# Fitting an antibody to a YcbK family protein

Our target is a bacterial protein of the YcbK family, and the sequence we use may be just one domain of it. The site spans helical surfaces, an adjoining patch of strands and nearby loops.

Target sequence: MTNQTNWRWPDFSRVEMSCRHCEQAYHWPAFMDALQAARDQIGRPFHILSAHRCSLHNARVGGASRSQHLRLAVDIALRDHDPGALYMSLSEAGFTGFGFYTTFIHADMGPVRQWFGTRKARTLWQQD

Starting antibody Fv: VH: EVQLVESGGGLVQPGGSLRLSCAASGFTVDLYDIHWVRQAPGKGLEWVARILAFLLLKRYADSVKGRFTISADTSKNTAYLQMNSLRAEDTAVYYCAKKEVRRGPGAISVWGQGTLVTVSS VL: DIQMTQSPSSLSASVGDRVTITCRASQDISSSYRKYLAWYQQKPGKAPKLLIYWASNLQSGVPSRFSGSGSGTDFTLTISSLQPEDFATYYCQQTTLYTITFGQGTKVEIK

The two are predicted to dock like this:
């Protein structure tokens, strides 16, 4: 089960959730259950830009030394989505940490927290 | 102790305006999904509007779109419902409510006591 | 919008009775991993109180005689042995992102 898990999340692949450098996965069924639940609620494909990162890959892409991507996190492209609906689906599914960027949303299951990646991201997400 | 306290209800004529306030204590409004839910006399619960303050994310029931505006002032820890062009069918007790997500139950866990709005000639 | 239909609209019961209230959604509000349904209790002149979230999870401080079940479009609230303080109106609510809608309510009255 732990080393050769049956993949049970029909709208995601092991490959897209694995490190793009070393192809290792981080096994976390509860995370994937929540991600699939959010995807089901939205009813549109999630475009995974980044998920698990090994330490080398995390460093190469400029990730923080304590990035949740070193375990499992997800960066989902905003293209083809209502950004507010995407956030709400992830929040209601149980994700706890959120980063708001101009082209994607970061979601993880670390400490309850949120941030805007840039001032431009804040402006785009807080549309009046 | 976590509390929500509504205020600003009263009697108003059709076509009039009223602003409801929802003062929060024991938590900050910026992280939470704050809702207004109303209940006409002898009737069931009807969702009205929601706000997530840090994203300025707002949603409205179709019955109030264009007439009601939800807002929040995080410095005062207060949410507001501005009600314009009021109609008799808007007569109800208005509840402020906190929906908990993330590590919470994904449902409304805290309700205020309600404030009565009466729209009548 | 997702319509929520409760049944029955009202019922009369005695202390000690098993009470069952149903809630039907106009479309699927569950997945393999999450069921987007909450139950509330409301007593006359009072605000609603959360009982059950995610269809079957009991809110802290709620007596264990309350339970919830169901998936897809069909959900049930059960009170295993009705107590005097349980005479109230009960509402289901879908908690999906598209709309926030309540059922019309079920009034539980003393026989």

All structures here are computed, and every verdict on binding reflects how a model judges the interface rather than a measurement. Numbering runs sequentially along each chain. Antibody residues carry VH or VL, and unlabelled residues belong to the target. We compare each mutant with the best design so far, which we call the reference.

## CDR-H2 and the aromatic patch

We begin with VH Leu55Ile. The leucine sits against Tyr87, Phe100, Phe116 and Trp125. This mutant comes out ahead in the prediction and becomes the reference. Isoleucine keeps the same aromatic partners, while VH Leu56 now reaches Asp128 and VH Lys58 forms a salt bridge with it. Branching closer to the backbone may settle the loop differently while preserving the hydrophobic fit.

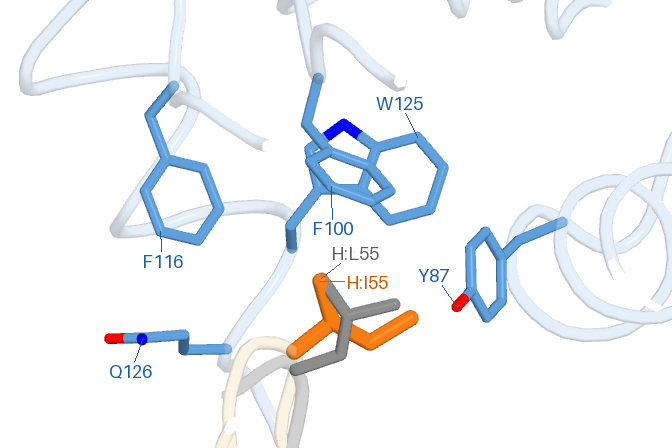
VH Leu55Ile beside Tyr87, Phe100, Phe116 and Trp125, with the old side chain gray, the new one orange and target residues blue. Each close-up shows one of several predicted models, with close polar atoms joined by dashes; the text counts only contacts that most of the models share.

Next door, VH Leu56Asn replaces a leucine lying against Gln126 and Asp128. Predicted affinity rises, and we carry the substitution forward. Asparagine hydrogen-bonds to the backbone of Gln126 and to Asp128. An amide plausibly suits this polar end of the target chain, at least in the present design.

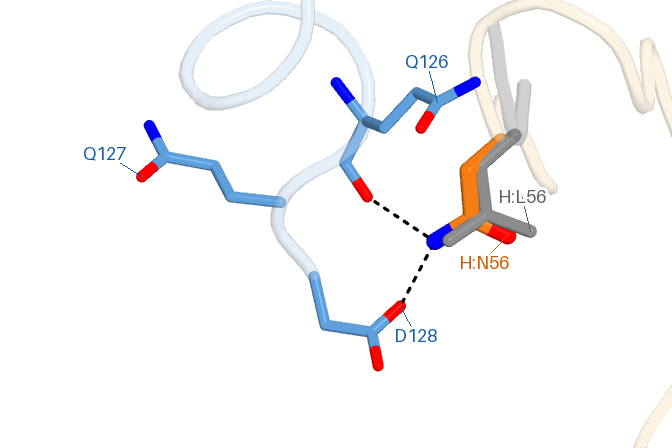
VH Leu56Asn with Gln126, Gln127 and Asp128.

## The light chain and the helices

In CDR-L3, VL Thr96Tyr enlarges a residue that only grazes Gln41. The prediction is essentially unchanged, so the reference stays. The new residue makes a backbone hydrogen bond to Gln41, and VH Arg50 and VH Arg59 meet Met88, but VH Arg102 loses its backbone bond to Ser91. Gains and losses may cancel.

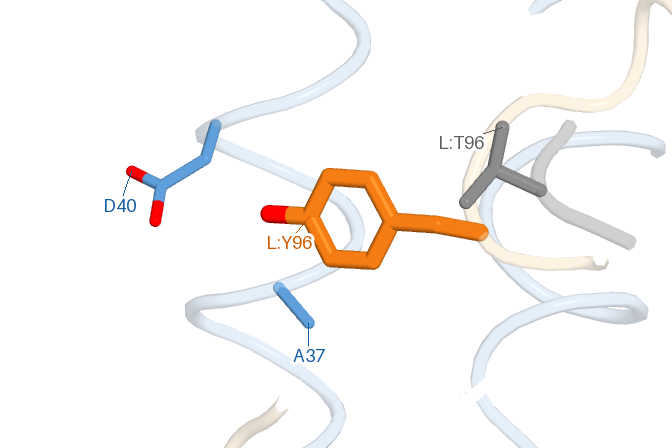
VL Thr96Tyr near Ala37 and Asp40, with the old binder overlaid on the new pose.

VL Thr95Ile removes the hydroxyl of a threonine that brushes Gln41 and Glu92. Predicted affinity holds level, and we keep threonine. Isoleucine only skims Glu92, so neither side chain seems engaged enough to matter.

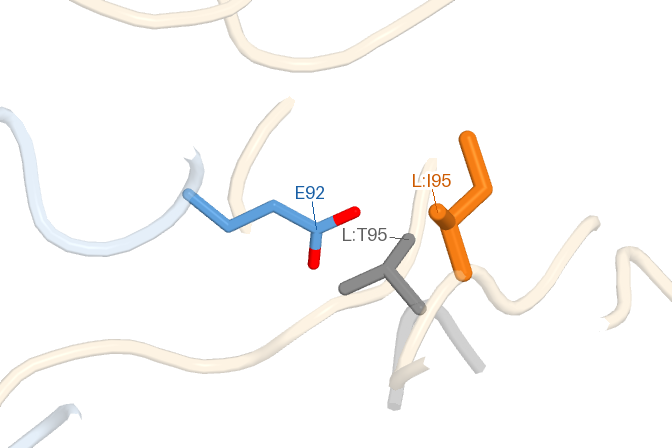
VL Thr95Ile beside Glu92.

VL Leu97Val shortens a side chain resting on Gln41, Ile42, Met88 and Ser89. The modelled interface is about as good as before, and leucine remains. Valine gives up Ile42, retains Met88 and Ser89, and adds contact with Glu92 and a backbone hydrogen bond to Gln41. This spot apparently accommodates either aliphatic shape.

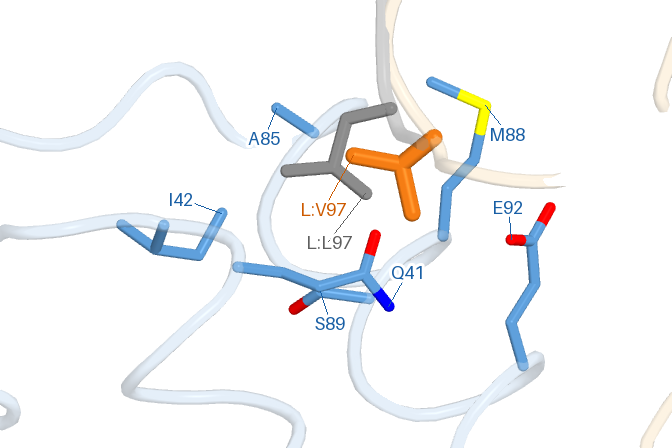
VL Leu97Val among Gln41, Ile42, Met88, Ser89 and Glu92.

Over in CDR-L1, consider VL Tyr33Asp. The tyrosine hydrogen-bonds to the backbone of Arg8 and lies against Trp9, Asp33, Gln36 and Ala37. The mutant draws level in the prediction and is not adopted. Aspartate makes no persistent contact, so the contacts do not explain the tie. Perhaps this edge contributes less than its appearance suggests.

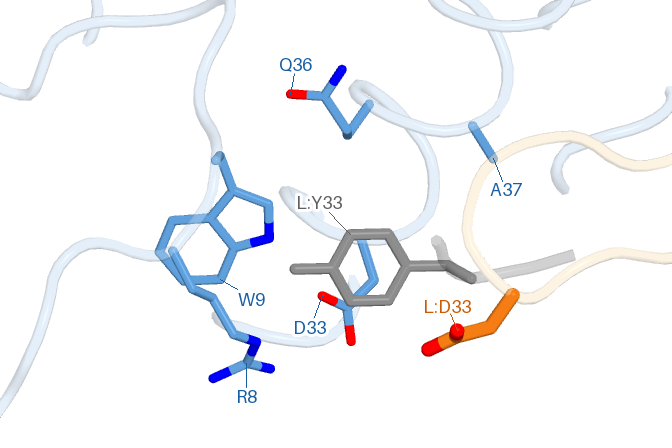
VL Tyr33Asp with Arg8, Trp9, Asp33, Gln36 and Ala37.

Back in CDR-L3, VL Ile100Trp puts a large ring where isoleucine has no lasting contact with the target. The modelled interface improves, giving us a new reference. Tryptophan reaches Glu92, and the heavy chain's contacts shift: VH Leu31 trades packing on Gln114 for a backbone hydrogen bond, VH Tyr32 meets Val112, VH Arg50 meets Met88, and VH Arg102 loses its bond to Tyr87. The ring may help by filling space or by adjusting how the two domains sit.

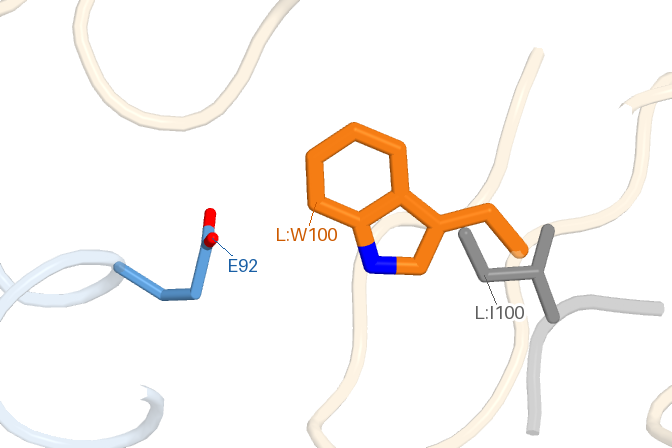
VL Ile100Trp beside Glu92.

## Around Tyr87 and Glu92

VH Ile55Val trims the side chain facing Tyr87, Phe100, Phe116 and Trp125. Predicted affinity hardly moves, and isoleucine stays. Valine touches the same rings, although elsewhere VH Arg59 loses its salt bridge to Asp82. Both residues branch at the beta carbon, so shape may count for more here than an extra carbon.

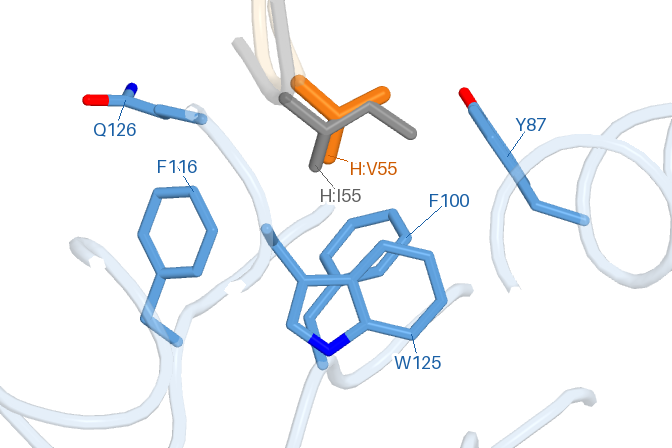
VH Ile55Val against Tyr87, Phe100, Phe116 and Trp125.

VL Tyr36Phe takes the hydroxyl off a CDR-L1 ring that contacts Gln41 and Glu92. The prediction shows no real difference, so we retain tyrosine. Phenylalanine keeps both partners, suggesting that the hydroxyl is dispensable in this reference.

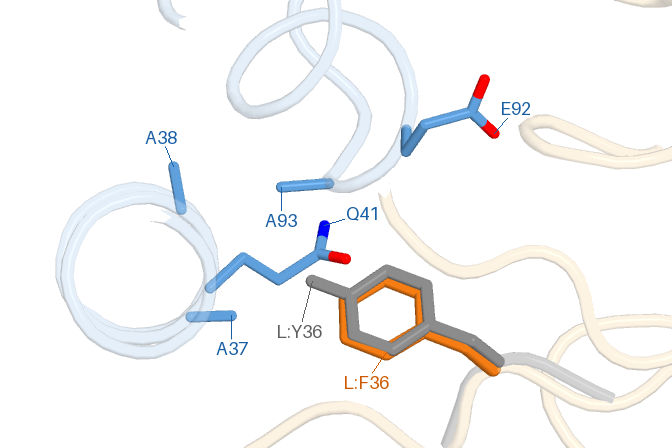
VL Tyr36Phe near Ala37, Gln41, Glu92 and Ala93.

## Across both chains

Now we combine VH Asp33Glu, VH Leu52Lys, VH Arg102Gly and VL Thr96Tyr. Beforehand, the CDR-H1 aspartate lightly touches Tyr87 and Ser91, the CDR-H2 leucine rests on Tyr87, the CDR-H3 arginine hydrogen-bonds to the backbone of Gly110, and the threonine grazes Gln41. Predicted affinity rises, and all four substitutions enter the reference.

VH Lys52 keeps Tyr87 and adds a hydrogen bond to Gln114, a natural pairing for a hydrocarbon stem with a charged tip. VH Glu33 remains marginal, VH Gly102 skims Gly94, Phe95 and Thr96, and VL Tyr96 lies on Gln41 and makes a backbone bond to it. VH Leu31 gains Val112 and Arg113, while VL Trp100 loses Glu92. Removing the arginine may let the heavy chain settle against the strands, but we cannot credit any single substitution, and the tyrosine alone was neutral earlier.

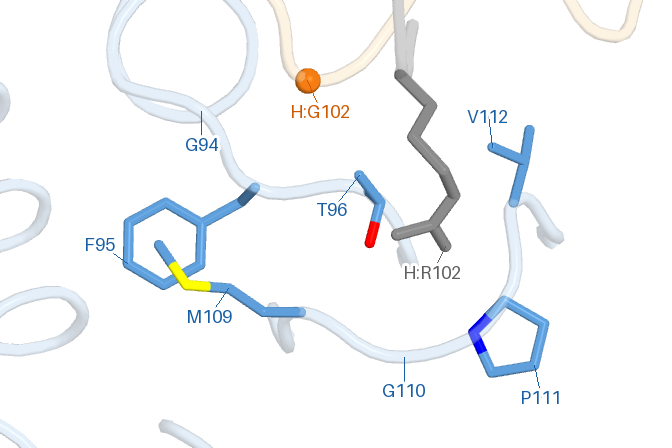
VH Arg102Gly near Gly94, Phe95, Thr96, Gly110 and Val112.

VH Asn56Leu restores the original leucine in place of the asparagine bonded to Gln126 and Asp128. The modelled interface neither improves nor deteriorates, and asparagine stays. Leucine still contacts Gln126 but forfeits the hydrogen bonds. Elsewhere, Glu92 exchanges a salt bridge with VH Arg50 for a hydrogen bond with VL Thr95. Asparagine's earlier advantage therefore seems to depend on the surrounding design.

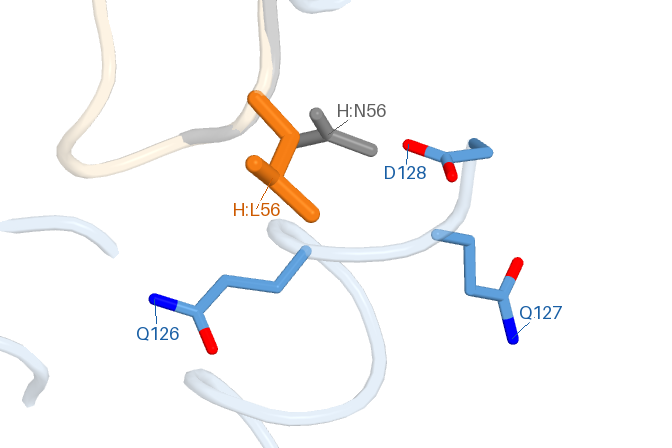
VH Asn56Leu with Gln126, Gln127 and Asp128.

In CDR-L3, VL Tyr98Ile replaces a ring that covers Ala85 and Met88 and hydrogen-bonds to Ser89. Predicted affinity is much the same, leaving the reference in place. Isoleucine keeps only Met88, but Glu92 gains a salt bridge from VH Lys99 and a hydrogen bond from VL Thr95, which may compensate.

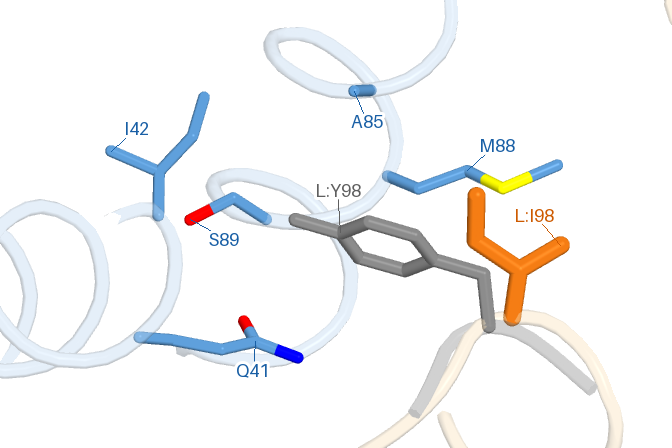
VL Tyr98Ile near Ala85, Met88 and Ser89.

Another mutant combines VH Leu31Ile, VH Tyr32Gly, VH Lys52Asp and VL Tyr36Asp. In the reference, VH Leu31 lies along Val112, Arg113 and Gln114, and VH Tyr32 touches Val112. VH Lys52 spans Tyr87 and Gln114, while VL Tyr36 contacts Gln41 and bonds to the backbone of Ala37. This mutant comes out far behind in the prediction, and we discard it.

VH Ile31, VH Gly32 and VL Asp36 all lack persistent contacts. VH Asp52 hydrogen-bonds to Tyr87 but no longer reaches Gln114. The likely cost is losing hold of the strand edge and a helix together, and adding carboxylates near an already acidic helical face may compound it. We cannot separate the four contributions.

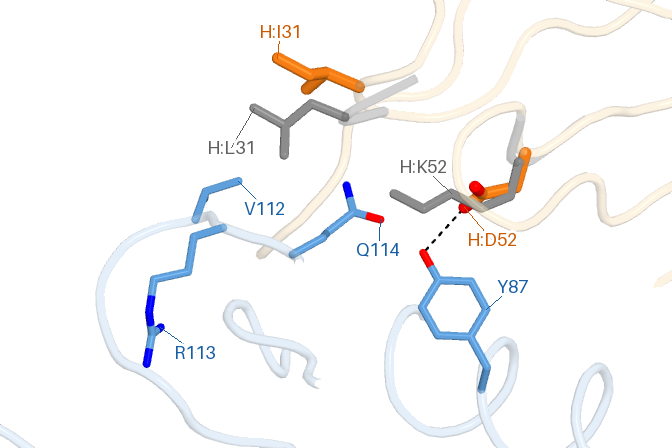
VH Lys52Asp and VH Leu31Ile with Tyr87, Val112, Arg113 and Gln114.

VL Tyr96Met swaps out the ring that lies against Gln41, at a position also bonded to that residue through the backbone. The two designs are level in the prediction, so tyrosine stays. Methionine loses the packing but preserves the backbone bond, suggesting that the ring adds little.

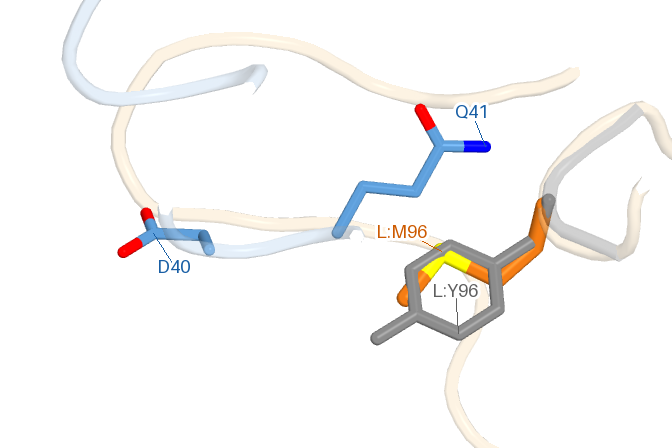
VL Tyr96Met beside Asp40 and Gln41.

## The whole interface

The best design carries VH Asp33Glu, VH Leu52Lys, VH Leu55Ile, VH Leu56Asn, VH Arg102Gly, VL Thr96Tyr and VL Ile100Trp. It comes out far ahead of the start in the prediction, and its interface is modelled with confidence.

Its sequence: VH: EVQLVESGGGLVQPGGSLRLSCAASGFTVDLYEIHWVRQAPGKGLEWVARIKAFINLKRYADSVKGRFTISADTSKNTAYLQMNSLRAEDTAVYYCAKKEVGRGPGAISVWGQGTLVTVSS VL: DIQMTQSPSSLSASVGDRVTITCRASQDISSSYRKYLAWYQQKPGKAPKLLIYWASNLQSGVPSRFSGSGSGTDFTLTISSLQPEDFATYYCQQTYLYTWTFGQGTKVEIK

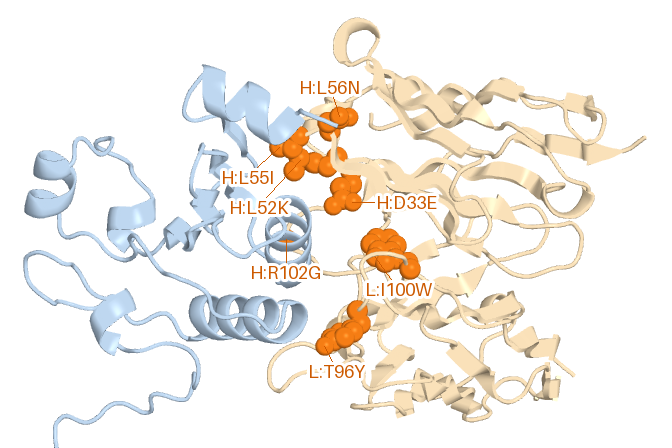
The whole final complex, with the target pale blue, the binder pale orange and side chains that differ from the start as orange spheres.

So what does this target want? The predictions favor a beta-branched hydrophobic residue at VH 55, facing Tyr87, Phe100, Phe116 and Trp125. VH Phe54 and VH Leu57 extend that packing, and VH Arg50 and VH Arg59 pair with Glu92 and Asp82, though none of these is tested by substitution. Asparagine at VH 56 suits Gln126 and Asp128, with an advantage that depends on context. Tryptophan is favored over isoleucine at VL 100, even though its direct contact does not last.

Along Val112 to Gln114, the favored arrangement has leucine at VH 31, tyrosine at VH 32 and lysine at VH 52, with glycine nearby at VH 102, although that evidence comes from combined substitutions. On the helices, either aromatic ring tested serves at VL 36, while VL 33 and VL 95 to 98 tolerate the individual changes we tried. What the predictions warn against is stripping the CDR-H1 packing while also putting short, acidic side chains at VH 52 and VL 36.